Target, thioredoxin: MAVAVTTDQTFENDTAKGVTLTDFWATWCGPCRMQSPVVEQLSQEMDNVTFNKMDVDQNPNTAQQFGIMSIPTLLVKKDGEVVDSIVGYHSKEQLQKILDQYL

Starting nanobody, numbered sequentially along the chain: DVQLQESGGGLVQAGGSLRLSCAASGSISSFEVVGWWRQAPGKEREFVARIYKDGTIELADSVKGRFTISIDSAENTLALQMNRLKPEDTAVYYCFAASLRMYWGQGTQVTVSS

Backbone model:
């Protein structure tokens, strides 16, 4: 599976079912550029998680709505409810371990 | 933590001008991006203008040619010069600054009467 783009307008629907992880990023964020390849790699290894990304420069409302104050942040939802907020860079192994908790 | 404080909002007739200012408790030029967003009644917050640390400026299409964004290094402020204001520009205007952390101001009301 690939990392899908989500927006302020589609986020609720894109994260409504199952376990989802959303990568909140921006082009000016150095650590985000390190985190994004890790999320992409993980998306190809975990079929039971939906992976999204959201550019906060183009989509400011969702980050504000969910109290996301720092990037990179990976927001984890299960069946539409936030279950985790992972702030800062995390390795593939760390993320897989975290996500397994919700499966 | 950085605090952002907007000023300069108010009531103005269509065709008029306002200058918004945003004071930061830290150095405004140290952020990766600074800018202005606005929220009209019943609408979501929308982008107005921003400056990246490398000096690149972006403006929303709806304000190009009318609004100018700038940094005053001596005063440590971000400014938004708004000319030829329209009733559609009525909104609460928010100052935004970010590096790894994102900071928002409390907002300043701009009301443009027809």
């Amino acid at each position: 599976m690939a990392v899908a783009v989500t927006t302020d307008q589609t986020f609720e629907n894109d994260t409504a079912k199952g376990v989802t992880l959303t990568d909140f990023w921006a082009t000016w964020c150095g650590p985000c550029r390190m985190q994004s390849p890790v999320v992409e790699q993980l998306s190809q290894e975990m079929d039971n998680v939906t992976f999204n990304k959201m550019d906060v420069d183009q989509n400011p409302n969702t980050a504000q709505q969910f109290g996301i104050m720092s990037i990179p942040t990976l927001l984890v939802k299960k069946d539409g409810e936030v279950v985790d907020s992972i702030v800062g860079y995390h390795s593939k192994e760390q993320l897989q371990k975290i996500l397994d908790q919700y499966l | 933590d950085v605090q952002l404080q907007e000023s300069g909002g108010g009531l103005v007739q269509a065709g008029g001008s306002l200058r918004l200012s945003c004071a930061a408790s830290g150095s405004i030029s140290s952020f990766e991006v600074v800018g202005w967003w606005r929220q009209a009644p019943g609408k979501e917050r929308e982008f107005v203008a921003r400056i990246y640390k490398d000096g690149t400026i972006e403006l929303a299409d709806s304000v190009k040619g009318r609004f100018t964004i700038s940094i005053d290094s001596a005063e440590n402020t971000l400014a938004l010069q708004m000319n030829r204001l329209k009733p559609e520009d009525t909104a609460v205007y928010y100052c935004f600054a970010a590096s790894l952390r994102m900071y928002w101001g409390q907002g300043t009301q701009v009301t443009v009467s027809s």

Every structure and outcome here reflects a computed prediction of the interface, not a laboratory measurement.

## Candidate 1

Q: The nanobody's Arg50, in CDR2, lies against target Asp57 and hydrogen-bonds to its backbone, while Arg101, in CDR3, grazes target Met69 and Ser70. What does Arg50Lys/Arg101Thr do?

A: It is predicted to boost binding greatly, and this candidate becomes the parent. Lys50 forms a salt bridge with Asp57, and Thr101 hydrogen-bonds to Ser70. Elsewhere, binder Trp37 and Tyr52 gain hydrogen bonds to the target's Asp57 backbone and Thr27, respectively, and binder Phe96 meets target Trp28. Better-matched polar partners probably help, though neither mutation is tested alone.

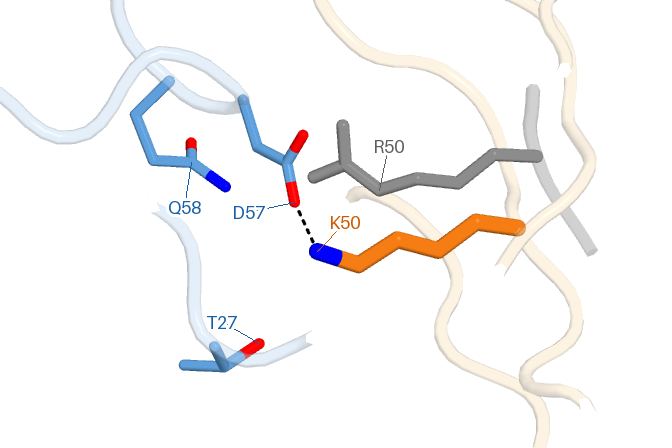
Arg50Lys, with the old side chain gray, the new one orange, and target Thr27, Asp57 and Gln58 blue. Dashes in these pictures mark polar contacts in a single prediction; the text counts only contacts that most of the models share.

## Candidate 2

Q: Glu58, in CDR2, has no lasting contact with the target. Does Glu58Asp matter?

A: Predicted binding is essentially unchanged, so the parent stays. The shorter side chain keeps its charge and likewise finds no steady partner.

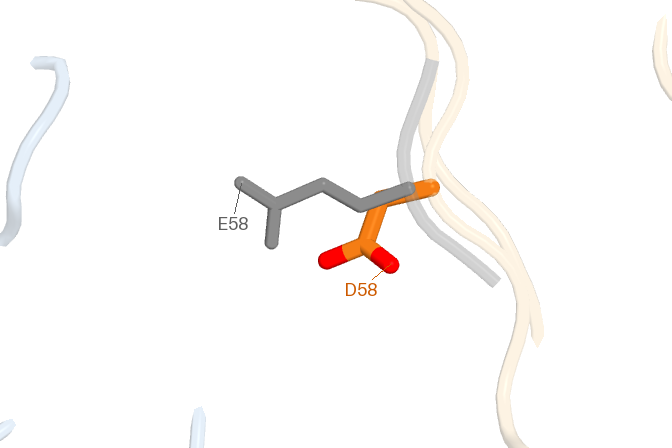
Glu58Asp, with no target residue near enough to draw.

## Candidate 3

Q: In CDR3, Phe96 rests on target Trp28, while Leu100 touches target Pro31 and shares a backbone hydrogen bond with Ile71. How does Phe96Pro/Leu100Tyr fare?

A: The pair is predicted to diminish binding sharply and is dropped. No reliable complex emerges, so any reason is tentative: proline may distort the loop's base, or tyrosine may crowd Pro31.

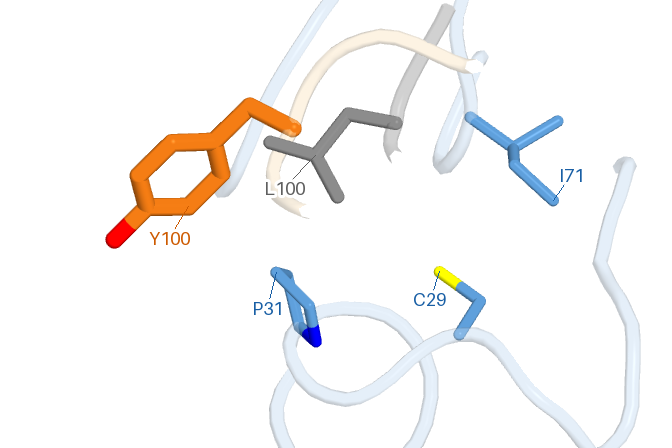
Leu100Tyr beside target Cys29, Pro31 and Ile71.

## Candidate 4

Q: Tyr52 in CDR2 and Ala98 in CDR3 both contact target Trp28, and Tyr52 also hydrogen-bonds to Thr27. What follows from Tyr52Asn/Ala98Met?

A: Predicted binding is greatly diminished, and the parent stands. The new contacts are uncertain, but methionine may be too large for alanine's place against Trp28.

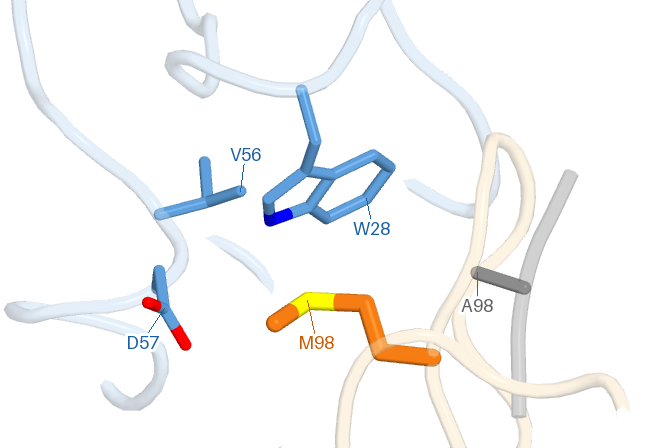
Ala98Met near target Trp28, Val56 and Asp57.

## Candidate 5

Q: Binder Lys50 pairs with target Asp57. Met102, in CDR3, nestles among target Trp28, Ile68 and Met69, bonding backbone to backbone with Met69. What about Lys50Trp/Met102Tyr?

A: These mutations are predicted to diminish binding severely and are discarded. No convincing arrangement is found. Tryptophan cannot form the salt bridge, and tyrosine may fit poorly where flexible methionine sits.

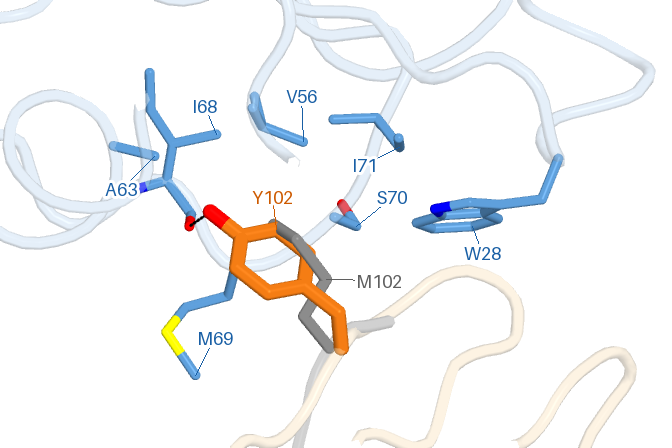
Met102Tyr among target residues including Trp28, Ile68 and Met69.

## Candidate 6

Q: Binder Leu100 contacts target Pro31 and Ile71, and Thr101 hydrogen-bonds to target Ser70. What is the effect of Leu100Arg/Thr101Asp?

A: It is predicted to diminish binding, so the parent remains. Arg100 keeps the backbone bond to Ile71 and Asp101 still bonds to Ser70, but the Pro31 contact disappears. Losing that nonpolar packing is a plausible cost.

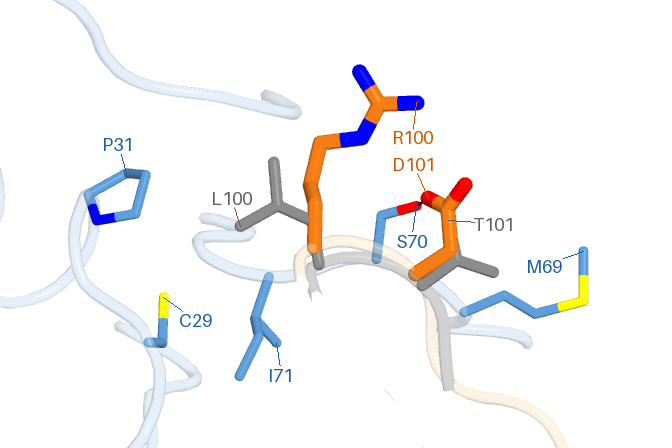
Leu100Arg/Thr101Asp with target residues including Pro31, Ser70 and Ile71.

## Candidate 7

Q: Binder Thr101 offers a hydrogen bond to target Ser70. How does Thr101Leu compare?

A: Leucine is predicted to diminish binding and is not kept. It only brushes Met69 and Ser70, although binder Met102 gains contact with Ser70. Leucine has no hydroxyl, and the missing hydrogen bond likely explains the decline.

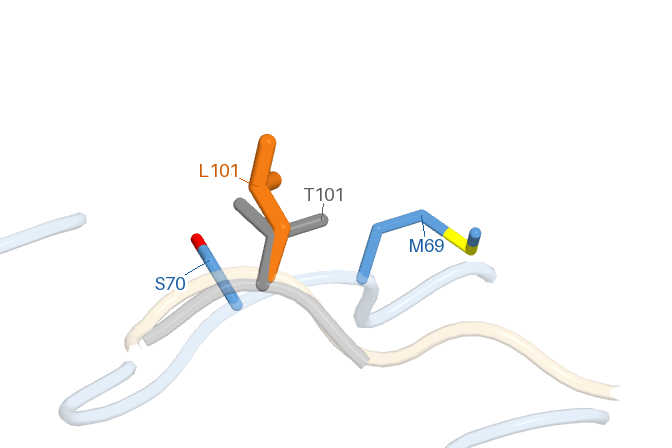
Thr101Leu beside target Met69 and Ser70.

## Candidate 8

Q: Glu32, in CDR1, skims target Trp28, while binder Leu100 meets target Pro31 and Ile71. What happens with Glu32Phe/Leu100Phe?

A: Modelled binding is greatly diminished, and both mutations are dropped. The nanobody cannot be placed reliably. Together with Leu100Tyr, this suggests that rings suit position 100 poorly, though each comes with a second mutation.

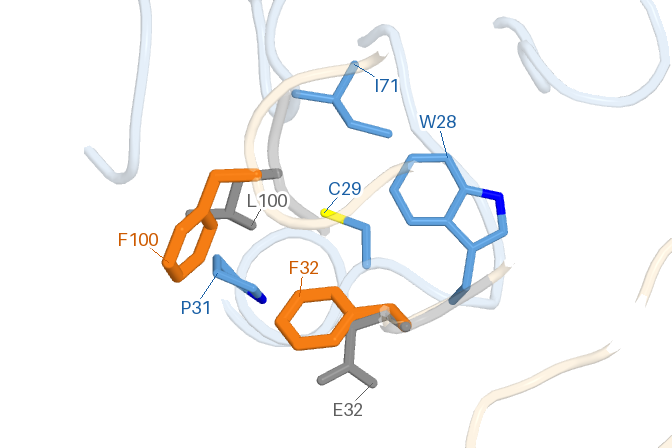
Glu32Phe/Leu100Phe with target Trp28, Cys29, Pro31 and Ile71.

## Candidate 9

Q: Binder Met102 sits against target Trp28, Ile68 and Met69. What does Met102Trp do on its own?

A: This single mutation is predicted to diminish binding drastically, so methionine stays. There is no dependable structure to inspect, but the site probably accommodates a slim, flexible chain better than a broad, rigid ring.

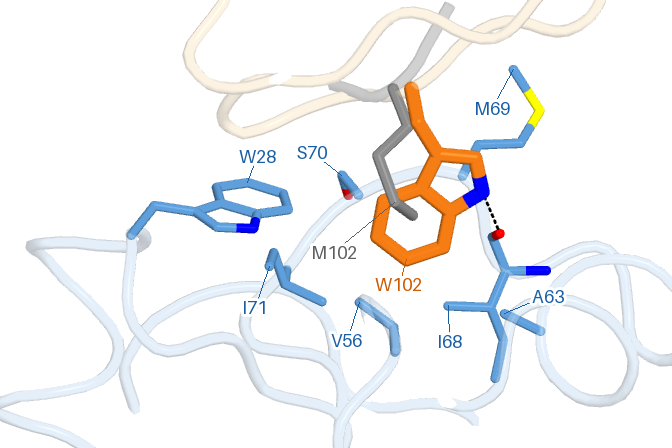
Met102Trp among target residues including Trp28, Ile68 and Met69.

## Candidate 10

Q: In CDR3, Phe96 leans on target Trp28, which Ser99 only just reaches. Where does Phe96Trp/Ser99Val lead?

A: It is predicted to diminish binding steeply and is set aside. The bound geometry is unresolved. Extra bulk near Trp28, or a branched valine reshaping the loop, could be responsible.

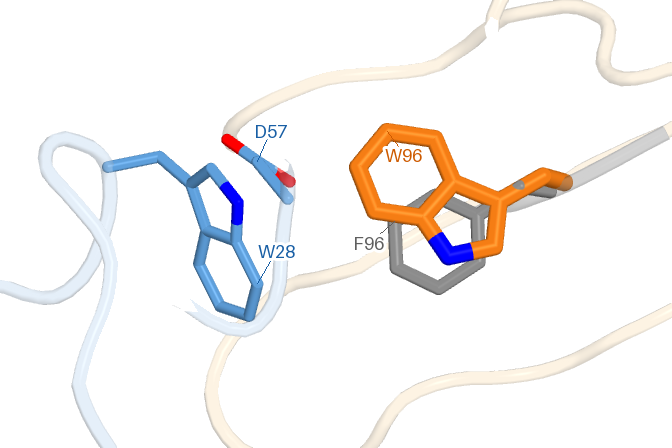
Phe96Trp near target Trp28 and Asp57.

## Candidate 11

Q: Binder Phe96 and Ala98 both lie against target Trp28. How does Phe96Leu/Ala98Ser turn out?

A: The parent stays, as the pair is predicted to diminish binding greatly. No trustworthy complex results. Leucine removes an aromatic ring and serine puts a polar group at a nonpolar contact, so either might be costly.

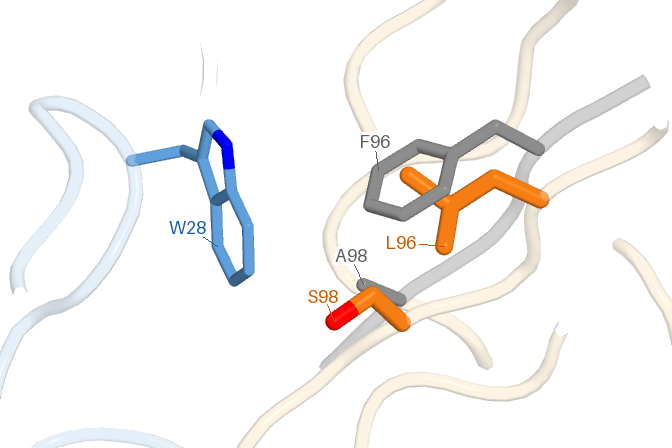
Phe96Leu/Ala98Ser beside target Trp28.

## Candidate 12

Q: Target Trp28 has close contact with binder Phe96 and marginal contact with Ser99. What comes of Phe96Leu/Ser99Arg?

A: This pair is predicted to boost binding and gives the new parent. Leu96 has no steady target partner and Arg99 merely grazes Trp28, so the contacts do not explain the gain. Since Candidate 11 shares Phe96Leu, suspicion there shifts to Ala98Ser, unless Arg99 compensates for leucine here.

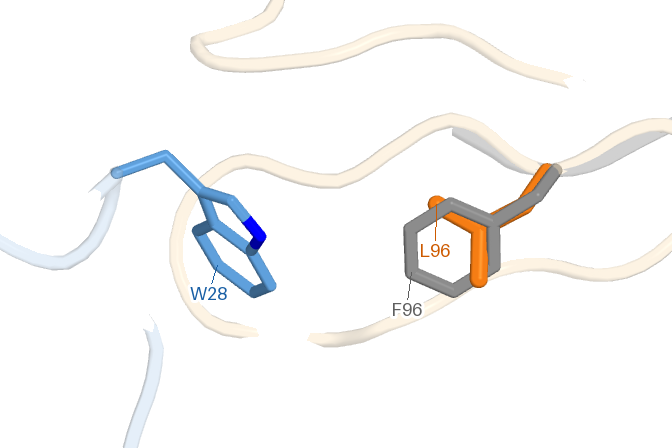
Phe96Leu beside target Trp28.

## Candidate 13

Q: Binder Lys50 lies against target Asp57 in a salt bridge, and Thr101 bonds to target Ser70. What does Lys50Arg/Thr101Ser change?

A: Although charge and hydroxyl are both retained, predicted binding is sharply diminished, and the parent is kept. No firm placement emerges. The exact shape of one or both side chains seems to matter.

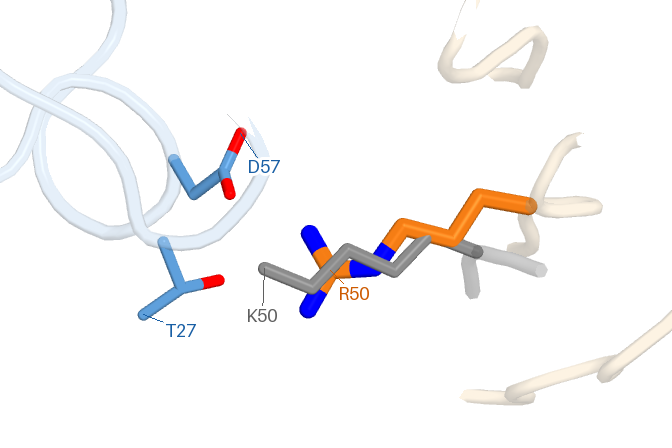
Lys50Arg near target Thr27 and Asp57.

## Candidate 14

Q: Binder Tyr52 touches target Trp28 and hydrogen-bonds to Thr27, as binder Thr101 does to Ser70. How does Tyr52Phe/Thr101Ser fare?

A: It is predicted to diminish binding and is not adopted. Phe52 keeps the Trp28 contact without the Thr27 bond, and Ser101 only skims Met69 and Ser70. Threonine's methyl group may help orient its hydroxyl. The larger loss in Candidate 13 hints that Lys50Arg carries its own cost.

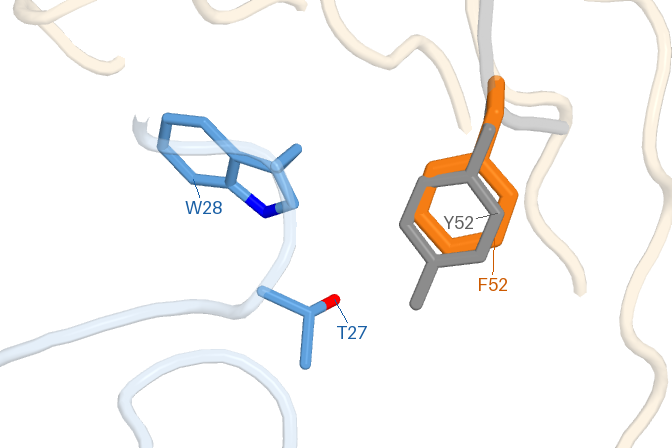
Tyr52Phe beside target Thr27 and Trp28.

## Candidate 15

Q: The parent's Tyr52 still engages target Thr27 and Trp28. What about Tyr52Pro alone?

A: Proline is predicted to boost binding and joins the parent. It scarcely reaches Trp28, the Thr27 bond is gone, and binder Lys50 loses its packing against Asp57 while keeping the salt bridge. These contacts cannot account for the gain; perhaps proline steadies a favorable CDR2 shape.

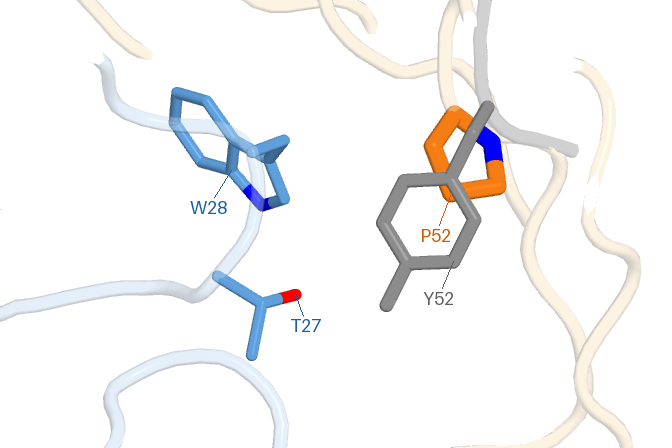
Tyr52Pro beside target Thr27 and Trp28.

## Candidate 16

Q: Val33, in CDR1, rests on target Trp28, which binder Pro52 touches lightly. What does Val33Leu/Pro52Val do?

A: Predicted binding is diminished, leaving the parent in place. Both new residues pack against Trp28, and binder Trp104 gains contact with target Pro60. The added contacts do not explain the decline, which may reflect the loss of proline's rigidity.

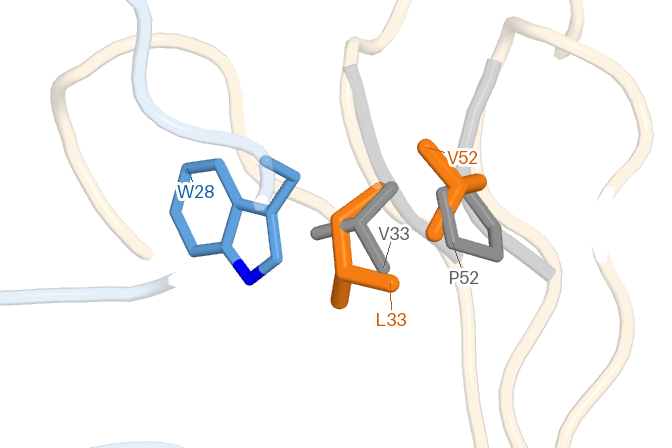
Val33Leu/Pro52Val beside target Trp28.

## What the predictions favor

The best design is Candidate 15, carrying Arg50Lys/Tyr52Pro/Phe96Leu/Ser99Arg/Arg101Thr. Together, these mutations are predicted to boost binding greatly over the starting nanobody.

Final sequence: DVQLQESGGGLVQAGGSLRLSCAASGSISSFEVVGWWRQAPGKEREFVAKIPKDGTIELADSVKGRFTISIDSAENTLALQMNRLKPEDTAVYYCLAARLTMYWGQGTQVTVSS

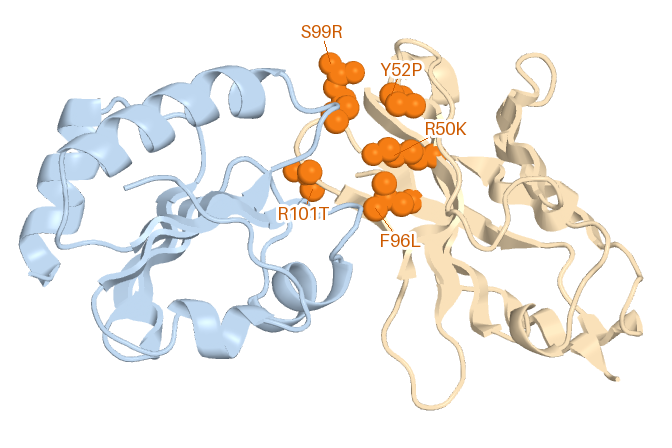
The final complex, with thioredoxin pale blue, the nanobody pale orange, and side chains that differ from the start as orange spheres.

The predictions favor nonpolar, nonaromatic side chains around target Trp28: binder Val33, a small Ala98 and a flexible Met102. Leu100 covers target Pro31, and the backbones of Leu100 and Met102 hydrogen-bond to target Ile71 and Met69, respectively. The preferred polar partners are Lys50 for target Asp57 and Thr101 for target Ser70. Framework residues Trp37, Glu44 and Arg45, never varied here, complete the interface along target Asp57, Pro60 and Asn61.

Pro52 and the Leu96/Arg99 pair are favored despite little direct contact. The clearest things to avoid are tryptophan at binder position 102 and leucine at 101, each tested alone. Paired mutations also argue, less firmly, against replacing Lys50, enlarging Ala98, shortening Thr101 to serine, or putting a ring or a positive charge at position 100.